# Shaping a nanobody against a Flavobacteriales arsenate reductase

A glutamate on a helix sits at the heart of this site, surrounded by leucines, isoleucines, lysines and other acidic residues. The target is arsenate reductase from Flavobacteriales, possibly a single domain of it, and the binder is a nanobody.

Target sequence: MNFFLHLSTCNTCKKIIKELNLSKYNIEIIDVKKTPITLAQIEKIYNKIGSYKSLINKRAQLLKQKKIDSKKITELEAKELLNDHYTFLKRPILFYNGKVFVGNSKKEVEMAKKWINEQ

Starting nanobody: QVQLVESGGGLVQAGDSLRVSCAGSGFTFDFYYLGWFRQAPGKEREFVASISNDGNTNYADSVRGRFTISRDNAESMMYLQMNSLKPEDTAVYYCAAVLILKGSPERPGGYTYWGQGTQVTVSS

In silico complex, binder last:
Amino acid sequence: MNFFLHLSTCNTCKKIIKELNLSKYNIEIIDVKKTPITLAQIEKIYNKIGSYKSLINKRAQLLKQKKIDSKKITELEAKELLNDHYTFLKRPILFYNGKVFVGNSKKEVEMAKKWINEQ
Amino acid sequence: QVQLVESGGGLVQAGDSLRVSCAGSGFTFDFYYLGWFRQAPGKEREFVASISNDGNTNYADSVRGRFTISRDNAESMMYLQMNSLKPEDTAVYYCAAVLILKGSPERPGGYTYWGQGTQVTVSS
């Protein structure tokens, strides 16, 4: 199952959807606020990346509110946070044909575009 | 893996004091919301006290004024000081922890990790 995790209110995510022409492909485009990420989806991403901590949005307001120092988060705690609330997940995330792309950097988006087009 | 281990239970007389402890390992103790629960034979597990990572406390009405919850983040320990013990306080005492508490601290279902318990028996 191919999916693209985003927030529909995110302008950068809208630009990436257009730039990658995601509607052309068999990809489920998922607003993670409306449809929370499942444990199965987290595990699929983890199996390709090898780290839950790398998926944490360190700017999440809930981390500051709960006085959780993002530098001290363990893999266990990262997994718990990702399963707890959508705000802890970095966005966007593309899972396509066994490869994962995380975030909105120009380099990451270019790598995702090349991968999709080569399929 | 996360472990919570209670200690300090025992047999005491009504009116006595007792302190039970909970040692945490395998997680960043400072981040967790912590609680004490107890379960008497034939009864459901009930809330005793809780303490946030900021040190804010809550108590069940039945123990307010007699019990004091505290935490020592440097040692990864939580404590329950129980004064003026009554036979009704007889139970297995459990420590519990959760990273993000949702809803009431009084609900056992809001906690992720549990210890195996320590028996407190208060004779008349």
């Amino acid at each position: 199952m191919n999916f693209f995790l985003h927030l529909s209110t995110c302008n950068t995510c809208k630009k990436i959807i257009k730039e990658l022409n995601l509607s052309k492909y068999n990809i489920e485009i998922i607003d993670v606020k409306k449809t929370p990420i499942t444990l199965a989806q987290i595990e699929k991403i983890y199996n390709k990346i090898g780290s839950y901590k790398s998926l944490i949005n360190k700017r999440a307001q809930l981390l500051k509110q709960k006085k959780i120092d993002s530098k001290k988060i363990t893999e266990l705690e990262a997994k718990e946070l990702l399963n707890d609330h959508y705000t802890f997940l970095k966005r966007p995330i593309l899972f396509y044909n066994g490869k994962v792309f995380v975030g909105n950097s120009k380099k990451e988006v270019e790598m995702a575009k090349k991968w999709i087009n080569e399929q | 893996q996360v472990q919570l281990v209670e200690s300090g239970g025992g047999l005491v007389q009504a009116g006595d004091s007792l302190r039970v402890s909970c040692a945490g390992s395998g997680f960043t103790f400072d981040f967790y919301y912590l609680g004490w629960f107890r379960q008497a034979p034939g009864k459901e597990r009930e809330f005793v006290a809780s303490i946030s990572n900021d040190g804010n406390t809550n108590y069940a009405d039945s123990v307010r004024g007699r019990f004091t919850i505290s935490r020592d983040n440097a040692e990864s320990m939580m404590y329950l000081q129980m004064n003026s013990l009554k036979p009704e306080d007889t139970a297995v005492y459990y420590c519990a922890a959760v990273l993000i508490l949702k809803g009431s601290p009084e609900r056992p279902g809001g906690y992720t990790y549990w210890g195996q318990g320590t028996q407190v028996t208060v004779s008349s």

That glutamate is the target's Glu77. Numbering runs sequentially along each chain and follows no antibody scheme. All structures and outcomes here come from computer prediction, and none has been measured in a lab.

## Trial 1: Thr28→Tyr

The binder's Thr28, in CDR1, hydrogen-bonds to target Glu77 through both backbone and side chain. Tyrosine here is predicted to diminish binding, so the starting design remains the running best.

Tyr28 keeps the backbone bond and leans on target Lys72, but the side-chain bond disappears, as does binder Phe31's contact with Glu77. The new packing apparently does not cover those losses.

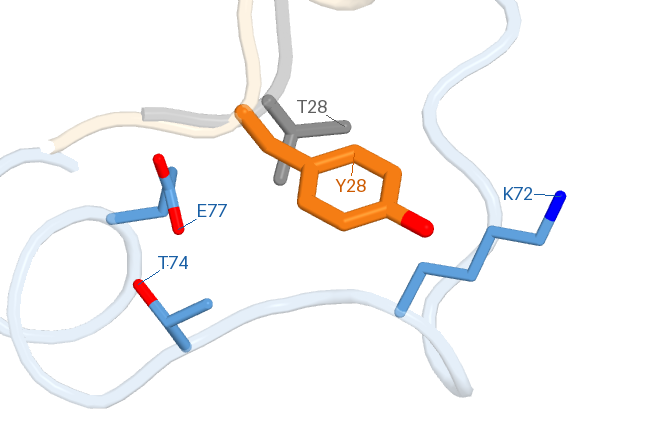
Thr28→Tyr, with the old side chain gray, the new one orange, and target Lys72, Thr74 and Glu77 blue. These views use one predicted model apiece and draw its polar contacts as dashes; some don't hold up in repeat predictions, and the text doesn't count them.

## Trial 2: Tyr32→Trp

Tyr32 in CDR1 rests against target Glu77 and hydrogen-bonds to Glu80. With tryptophan, predicted binding is stronger, and the change is carried forward.

Trp32 still lies against Glu77, now hydrogen-bonds to it instead of Glu80, and reaches target Leu76. Binder Thr28 also gains a bond to the target's Lys72 backbone. The indole probably suits this spot because it covers more nonpolar surface while still offering a hydrogen-bond donor.

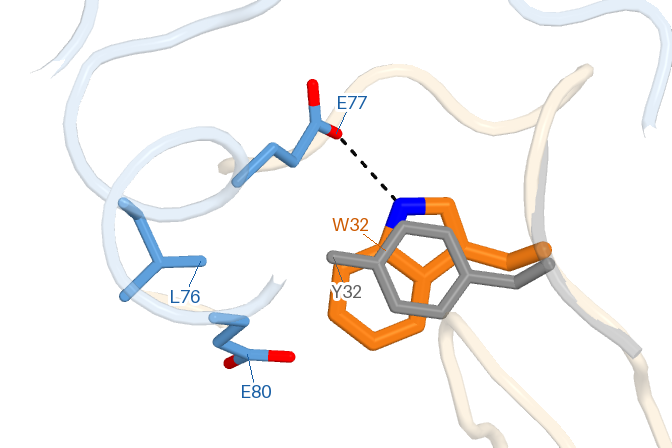
Tyr32→Trp beside target Leu76, Glu77 and Glu80.

## Trial 3: Asn53→Asp

In CDR2, Asn53 hydrogen-bonds to the backbone of target Lys66. The aspartate variant is predicted to bind worse, and asparagine stays.

Asp53 forms a salt bridge with Lys66, but the backbone bond goes, and binder Phe31 and Asp54 lose their packing against target Asp69 and Lys67, respectively. Aspartate lacks asparagine's amide donor, and an exposed charge pair may be poor compensation.

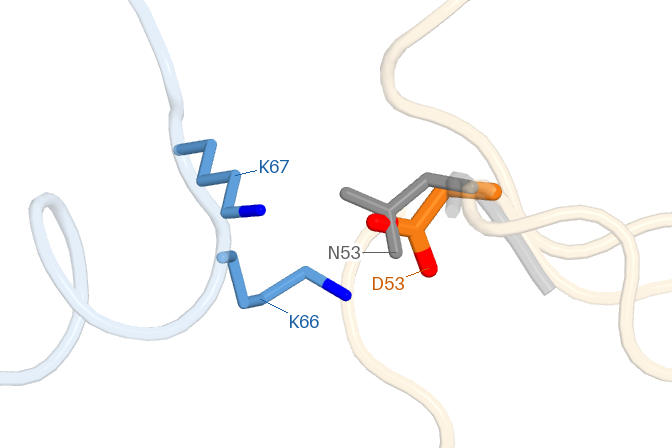
Asn53→Asp with target Lys66 and Lys67.

## Trial 4: Thr28→Tyr alongside Trp32

Binder Thr28 now touches target Lys72 and bonds to its backbone, besides holding Glu77. In this setting tyrosine is expected to hurt badly, and it is dropped.

The ring lies against Lys72 and the backbone bond to Glu77 survives, but threonine's other hydrogen bonds vanish. Having more to give up may explain the larger penalty.

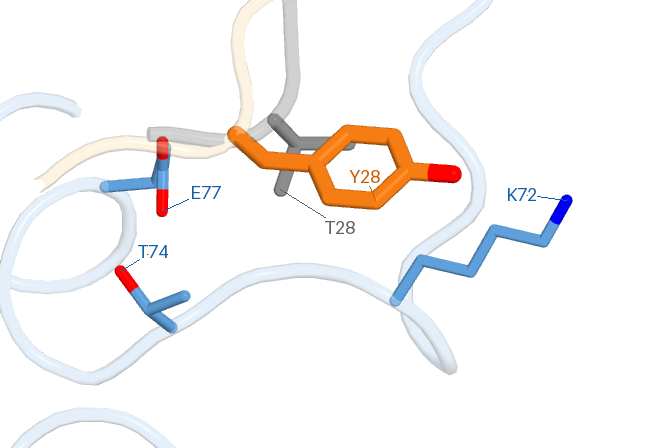
Thr28→Tyr near target Lys72, Thr74 and Glu77.

## Trial 5: Leu99→Phe

Leu99 in CDR3 sits against target Glu77 and Leu81. Phenylalanine is predicted to boost binding and joins the running best.

Phe99 keeps those partners and adds target Ile68 and Glu80. Binder Ile100 shifts from target Lys66 to Glu80, while binder Tyr113 loses its bond to Glu80. The larger, flat side chain likely fills the nonpolar patch around Ile68 and Leu81 more completely.

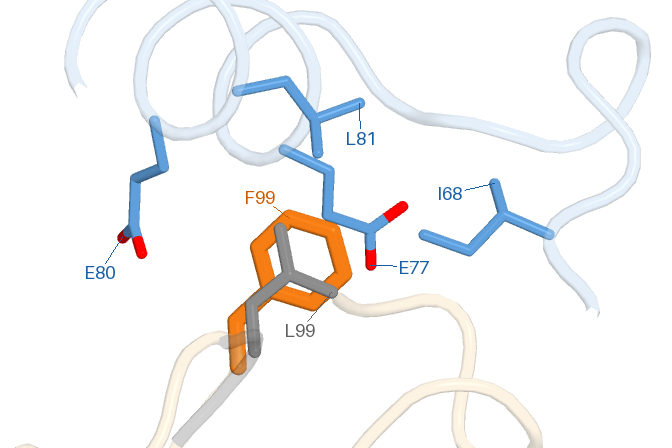
Leu99→Phe among target Ile68, Glu77, Glu80 and Leu81.

## Trial 6: Ser104→Pro

Ser104 in CDR3 has no lasting contact with the target. Predicted binding is much weaker with proline, so serine is retained.

Proline makes no steady contact either. Some packing is gained elsewhere, but binder Thr28 loses its side-chain bond to target Glu77, and binder Asn53 and Phe31 release target Lys66 and Asp69, respectively. Proline's rigid backbone may reshape the loop and shift the whole fit.

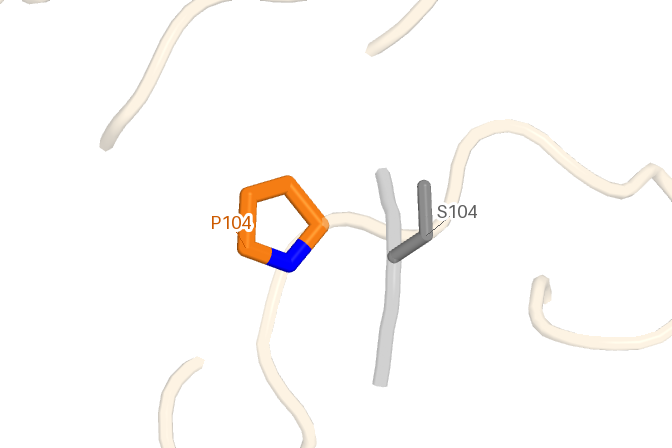
Ser104→Pro, with the old binder laid onto the new pose and no target residue near enough to draw.

## Trial 7: Phe99→Trp

The binder's Phe99 contacts target Ile68, Glu77, Glu80 and Leu81. Enlarging it to tryptophan is predicted to be damaging, and Phe99 stays.

Trp99 gives up Ile68 and hydrogen-bonds to target Asp84, while binder Leu101 picks up target Lys66, Asp84 and Phe88. However, CDR2 loses its hold on Lys66 and Lys67, including the salt bridge. The bulkier ring seems to gain CDR3 contacts at CDR2's expense.

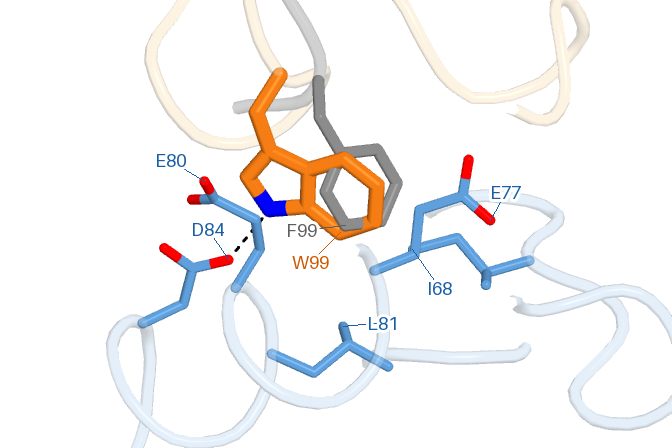
Phe99→Trp with target Ile68, Glu77, Glu80, Leu81 and Asp84.

## Trial 8: Thr28→Tyr and Trp32→Tyr

In CDR1, Thr28 bonds to target Lys72 and Glu77, while Trp32 covers target Leu76 and Glu77 and bonds to the latter. The double variant is predicted to bind far worse, and neither change is kept.

Tyr28 only rests on Lys72, without even its backbone bond to Glu77. Tyr32 holds Glu77 but misses Leu76, and binder Asp54 lets go of target Lys67. Both changes plausibly contribute, though their shares cannot be separated.

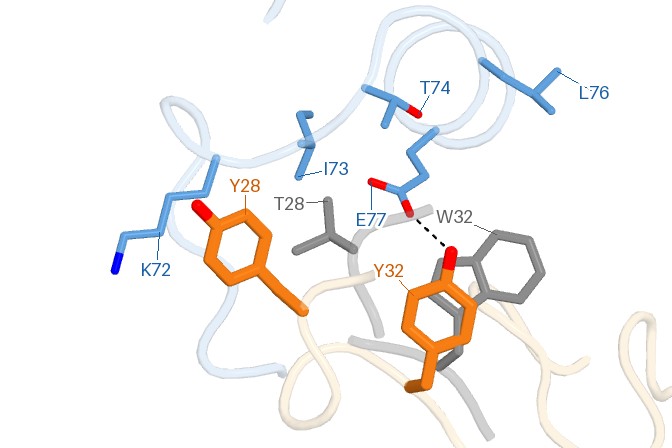
Thr28→Tyr and Trp32→Tyr with target Lys72, Ile73, Thr74, Leu76 and Glu77.

## Trial 9: Phe27→Gly

Phe27 in CDR1 only grazes target Thr74 and Glu77. Glycine is predicted to diminish binding sharply, leaving the running best unchanged.

Gly27 brushes Glu77, and binder Trp32 slips off target Leu76. So little direct contact hardly explains the effect. The phenyl ring may instead support CDR1 from within.

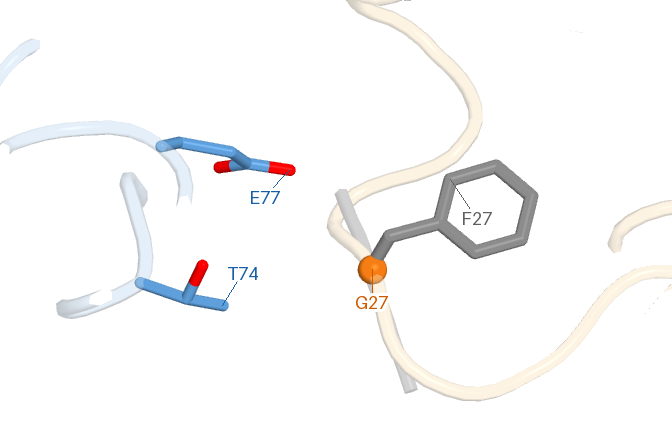
Phe27→Gly near target Thr74 and Glu77.

## Trial 10: Thr28→Tyr and Phe31→Tyr

Binder Thr28 bonds to target Lys72 and Glu77, and its CDR1 neighbor Phe31 lies across target Ile68, Asp69, Lys72 and Ile73. Together the changes are predicted to be advantageous, and both enter the running best.

Tyr31 stays against Ile68 and hydrogen-bonds to the backbones of Asp69 and Lys72. Tyr28 spreads over target Lys72, Ile73, Thr74 and Glu77, keeping its backbone bond to Glu77. Binder Tyr113 reaches target Leu76, although CDR2 loses its Lys66 bond and Lys67 packing.

Since Tyr28 without Tyr31 is consistently predicted to hurt, Tyr31's hydroxyl may take over threonine's job of holding the target loop. Tyr31 is never tested as a lone change, so the credit belongs to the pair.

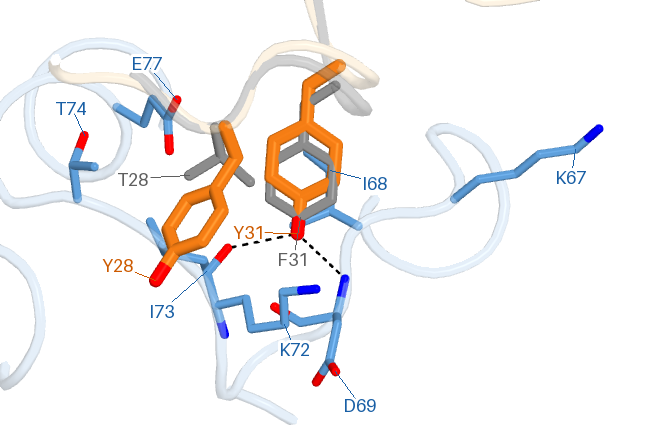
Thr28→Tyr and Phe31→Tyr with target Lys67, Ile68, Asp69, Lys72, Ile73, Thr74 and Glu77.

## Trial 11: Phe27→Ile and Phe99→Pro

Binder Phe27 skims target Thr74 and Glu77, whereas binder Phe99 presses against Ile68, Glu77, Glu80 and Leu81. With both replaced, predicted binding is far weaker, and the variant is discarded.

No reliable arrangement of the complex emerges, so new contacts cannot be read. Proline removes a central ring and constrains CDR3, while isoleucine may unsettle CDR1. Either could be responsible.

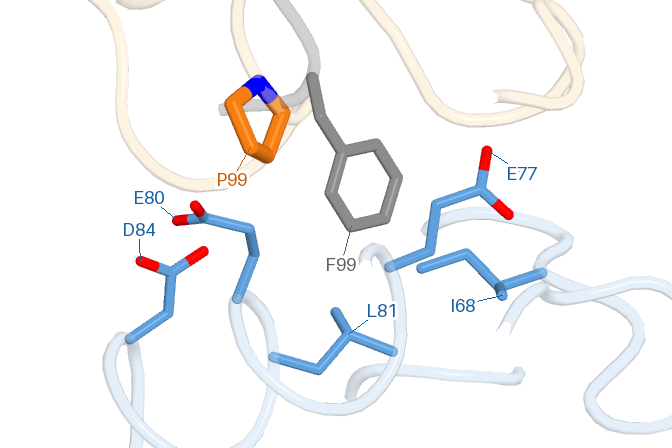
Phe99→Pro with target Ile68, Glu77, Glu80, Leu81 and Asp84.

## Trial 12: Phe27→Thr

Here only binder Phe27 changes, at the fringe of target Thr74 and Glu77. Threonine is predicted to be severely damaging and is not adopted.

The nanobody can no longer be placed with confidence. A small, branched, polar residue probably cannot supply the ring's support for the loop.

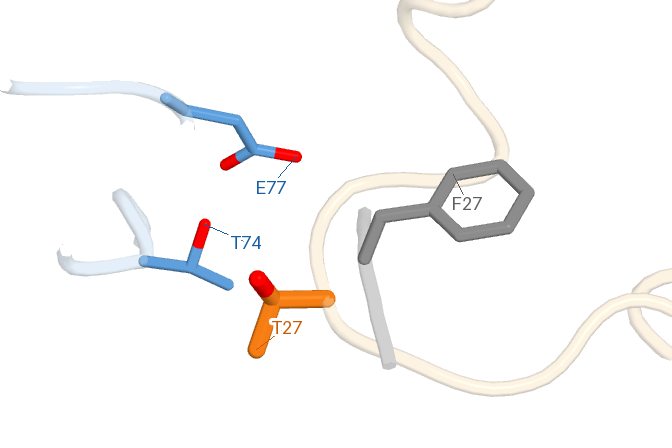
Phe27→Thr laid onto the earlier design's pose, near target Thr74 and Glu77.

## Trial 13: Tyr28→Thr and Ile100→Asn

Tyr28 in CDR1 covers target Lys72, Ile73, Thr74 and Glu77, and Ile100 in CDR3 rests on target Glu80 and Asp84. These changes are expected to hurt greatly, so the running best stands.

Thr28 recovers its earlier hydrogen bonds, and Asn100 bonds to the Glu80 backbone while still touching Asp84. Yet binder Tyr31 loses its Lys72 bond, despite gaining target Ile73, and binder Phe99 leaves target Ile68. Reduced nonpolar coverage is a plausible cause, but neither change can be singled out.

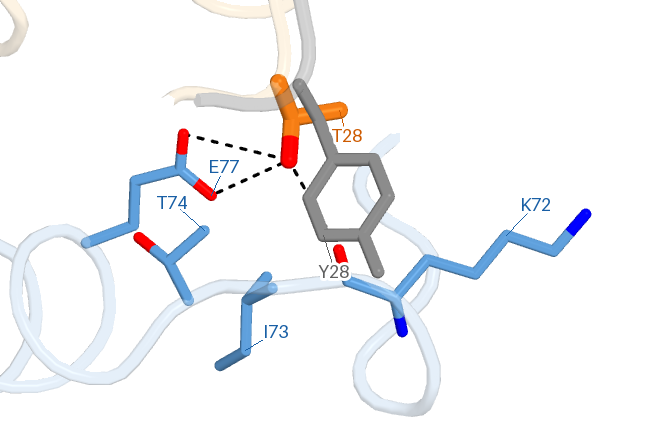
Tyr28→Thr with target Lys72, Ile73, Thr74 and Glu77.

## Trial 14: Phe27→Asn

Binder Phe27, in marginal contact with target Thr74 and Glu77, becomes asparagine. This variant is predicted to bind much worse, and phenylalanine remains.

Its placement is too uncertain to assign contacts. As with glycine and threonine, the result suggests that CDR1 depends on a large hydrophobic residue here.

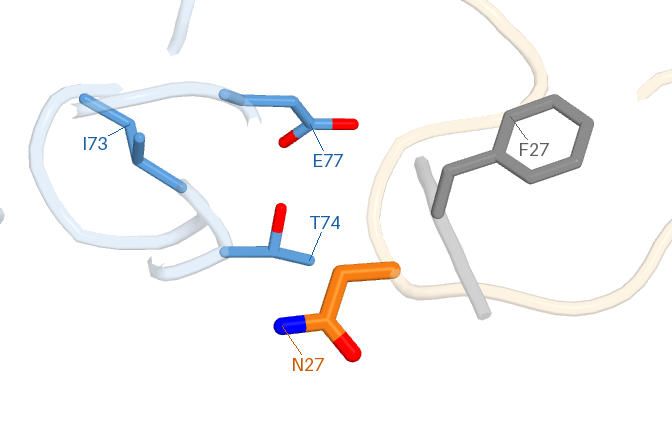
Phe27→Asn laid onto the earlier design's pose, beside target Ile73, Thr74 and Glu77.

## Trial 15: Phe99→Arg

The binder's Phe99 lies among target Ile68, Glu77, Glu80 and Leu81. Arginine is predicted to diminish binding greatly and is set aside.

There is no trustworthy structure to inspect. Despite the nearby glutamates, a charged, flexible side chain is probably a poor cover for Ile68 and Leu81.

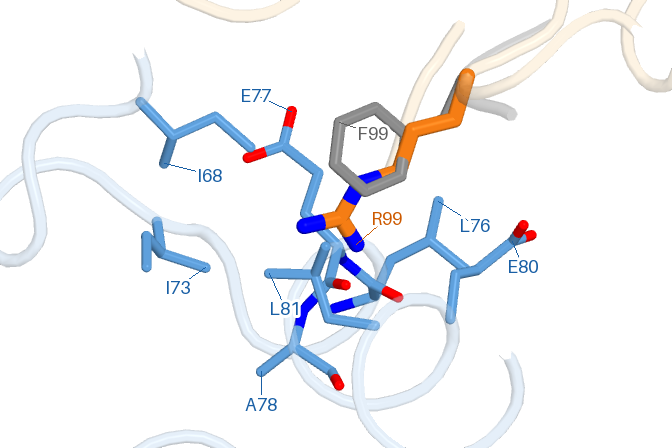
Phe99→Arg laid onto the earlier design's pose, among target residues including Ile68, Glu77, Glu80 and Leu81.

## The resulting design

The overall best comes from trial 10 and carries Thr28→Tyr, Phe31→Tyr, Tyr32→Trp and Leu99→Phe. It is predicted to bind far better than the start, with a confidently modelled interface.

Final nanobody: QVQLVESGGGLVQAGDSLRVSCAGSGFYFDYWYLGWFRQAPGKEREFVASISNDGNTNYADSVRGRFTISRDNAESMMYLQMNSLKPEDTAVYYCAAVFILKGSPERPGGYTYWGQGTQVTVSS

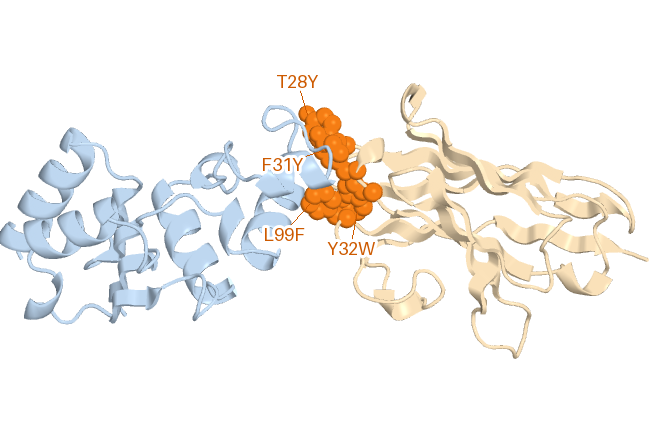
The whole final complex, with the target pale blue, the binder pale orange, and side chains that differ from the start as orange spheres.

## What this target wants from a binder

The predictions favor aromatic side chains around target Glu77, several of which also donate hydrogen bonds. In CDR1, Trp32 bonds to Glu77 and covers target Leu76, while Tyr28 and Tyr31 together hold the target loop from Ile68 to Thr74.

In CDR3, phenylalanine at 99 suits target Ile68 and Leu81 better than leucine, tryptophan or arginine. Binder Ile100 and Tyr113 extend the packing along the helix, and Asp54 in CDR2 keeps a salt bridge to target Lys67.

The predictions also favor keeping binder Phe27, although it hardly meets the target. They disfavor proline at 104, Tyr28 without Tyr31, and new polar contacts that displace existing ones, as Asp53 and Trp99 do.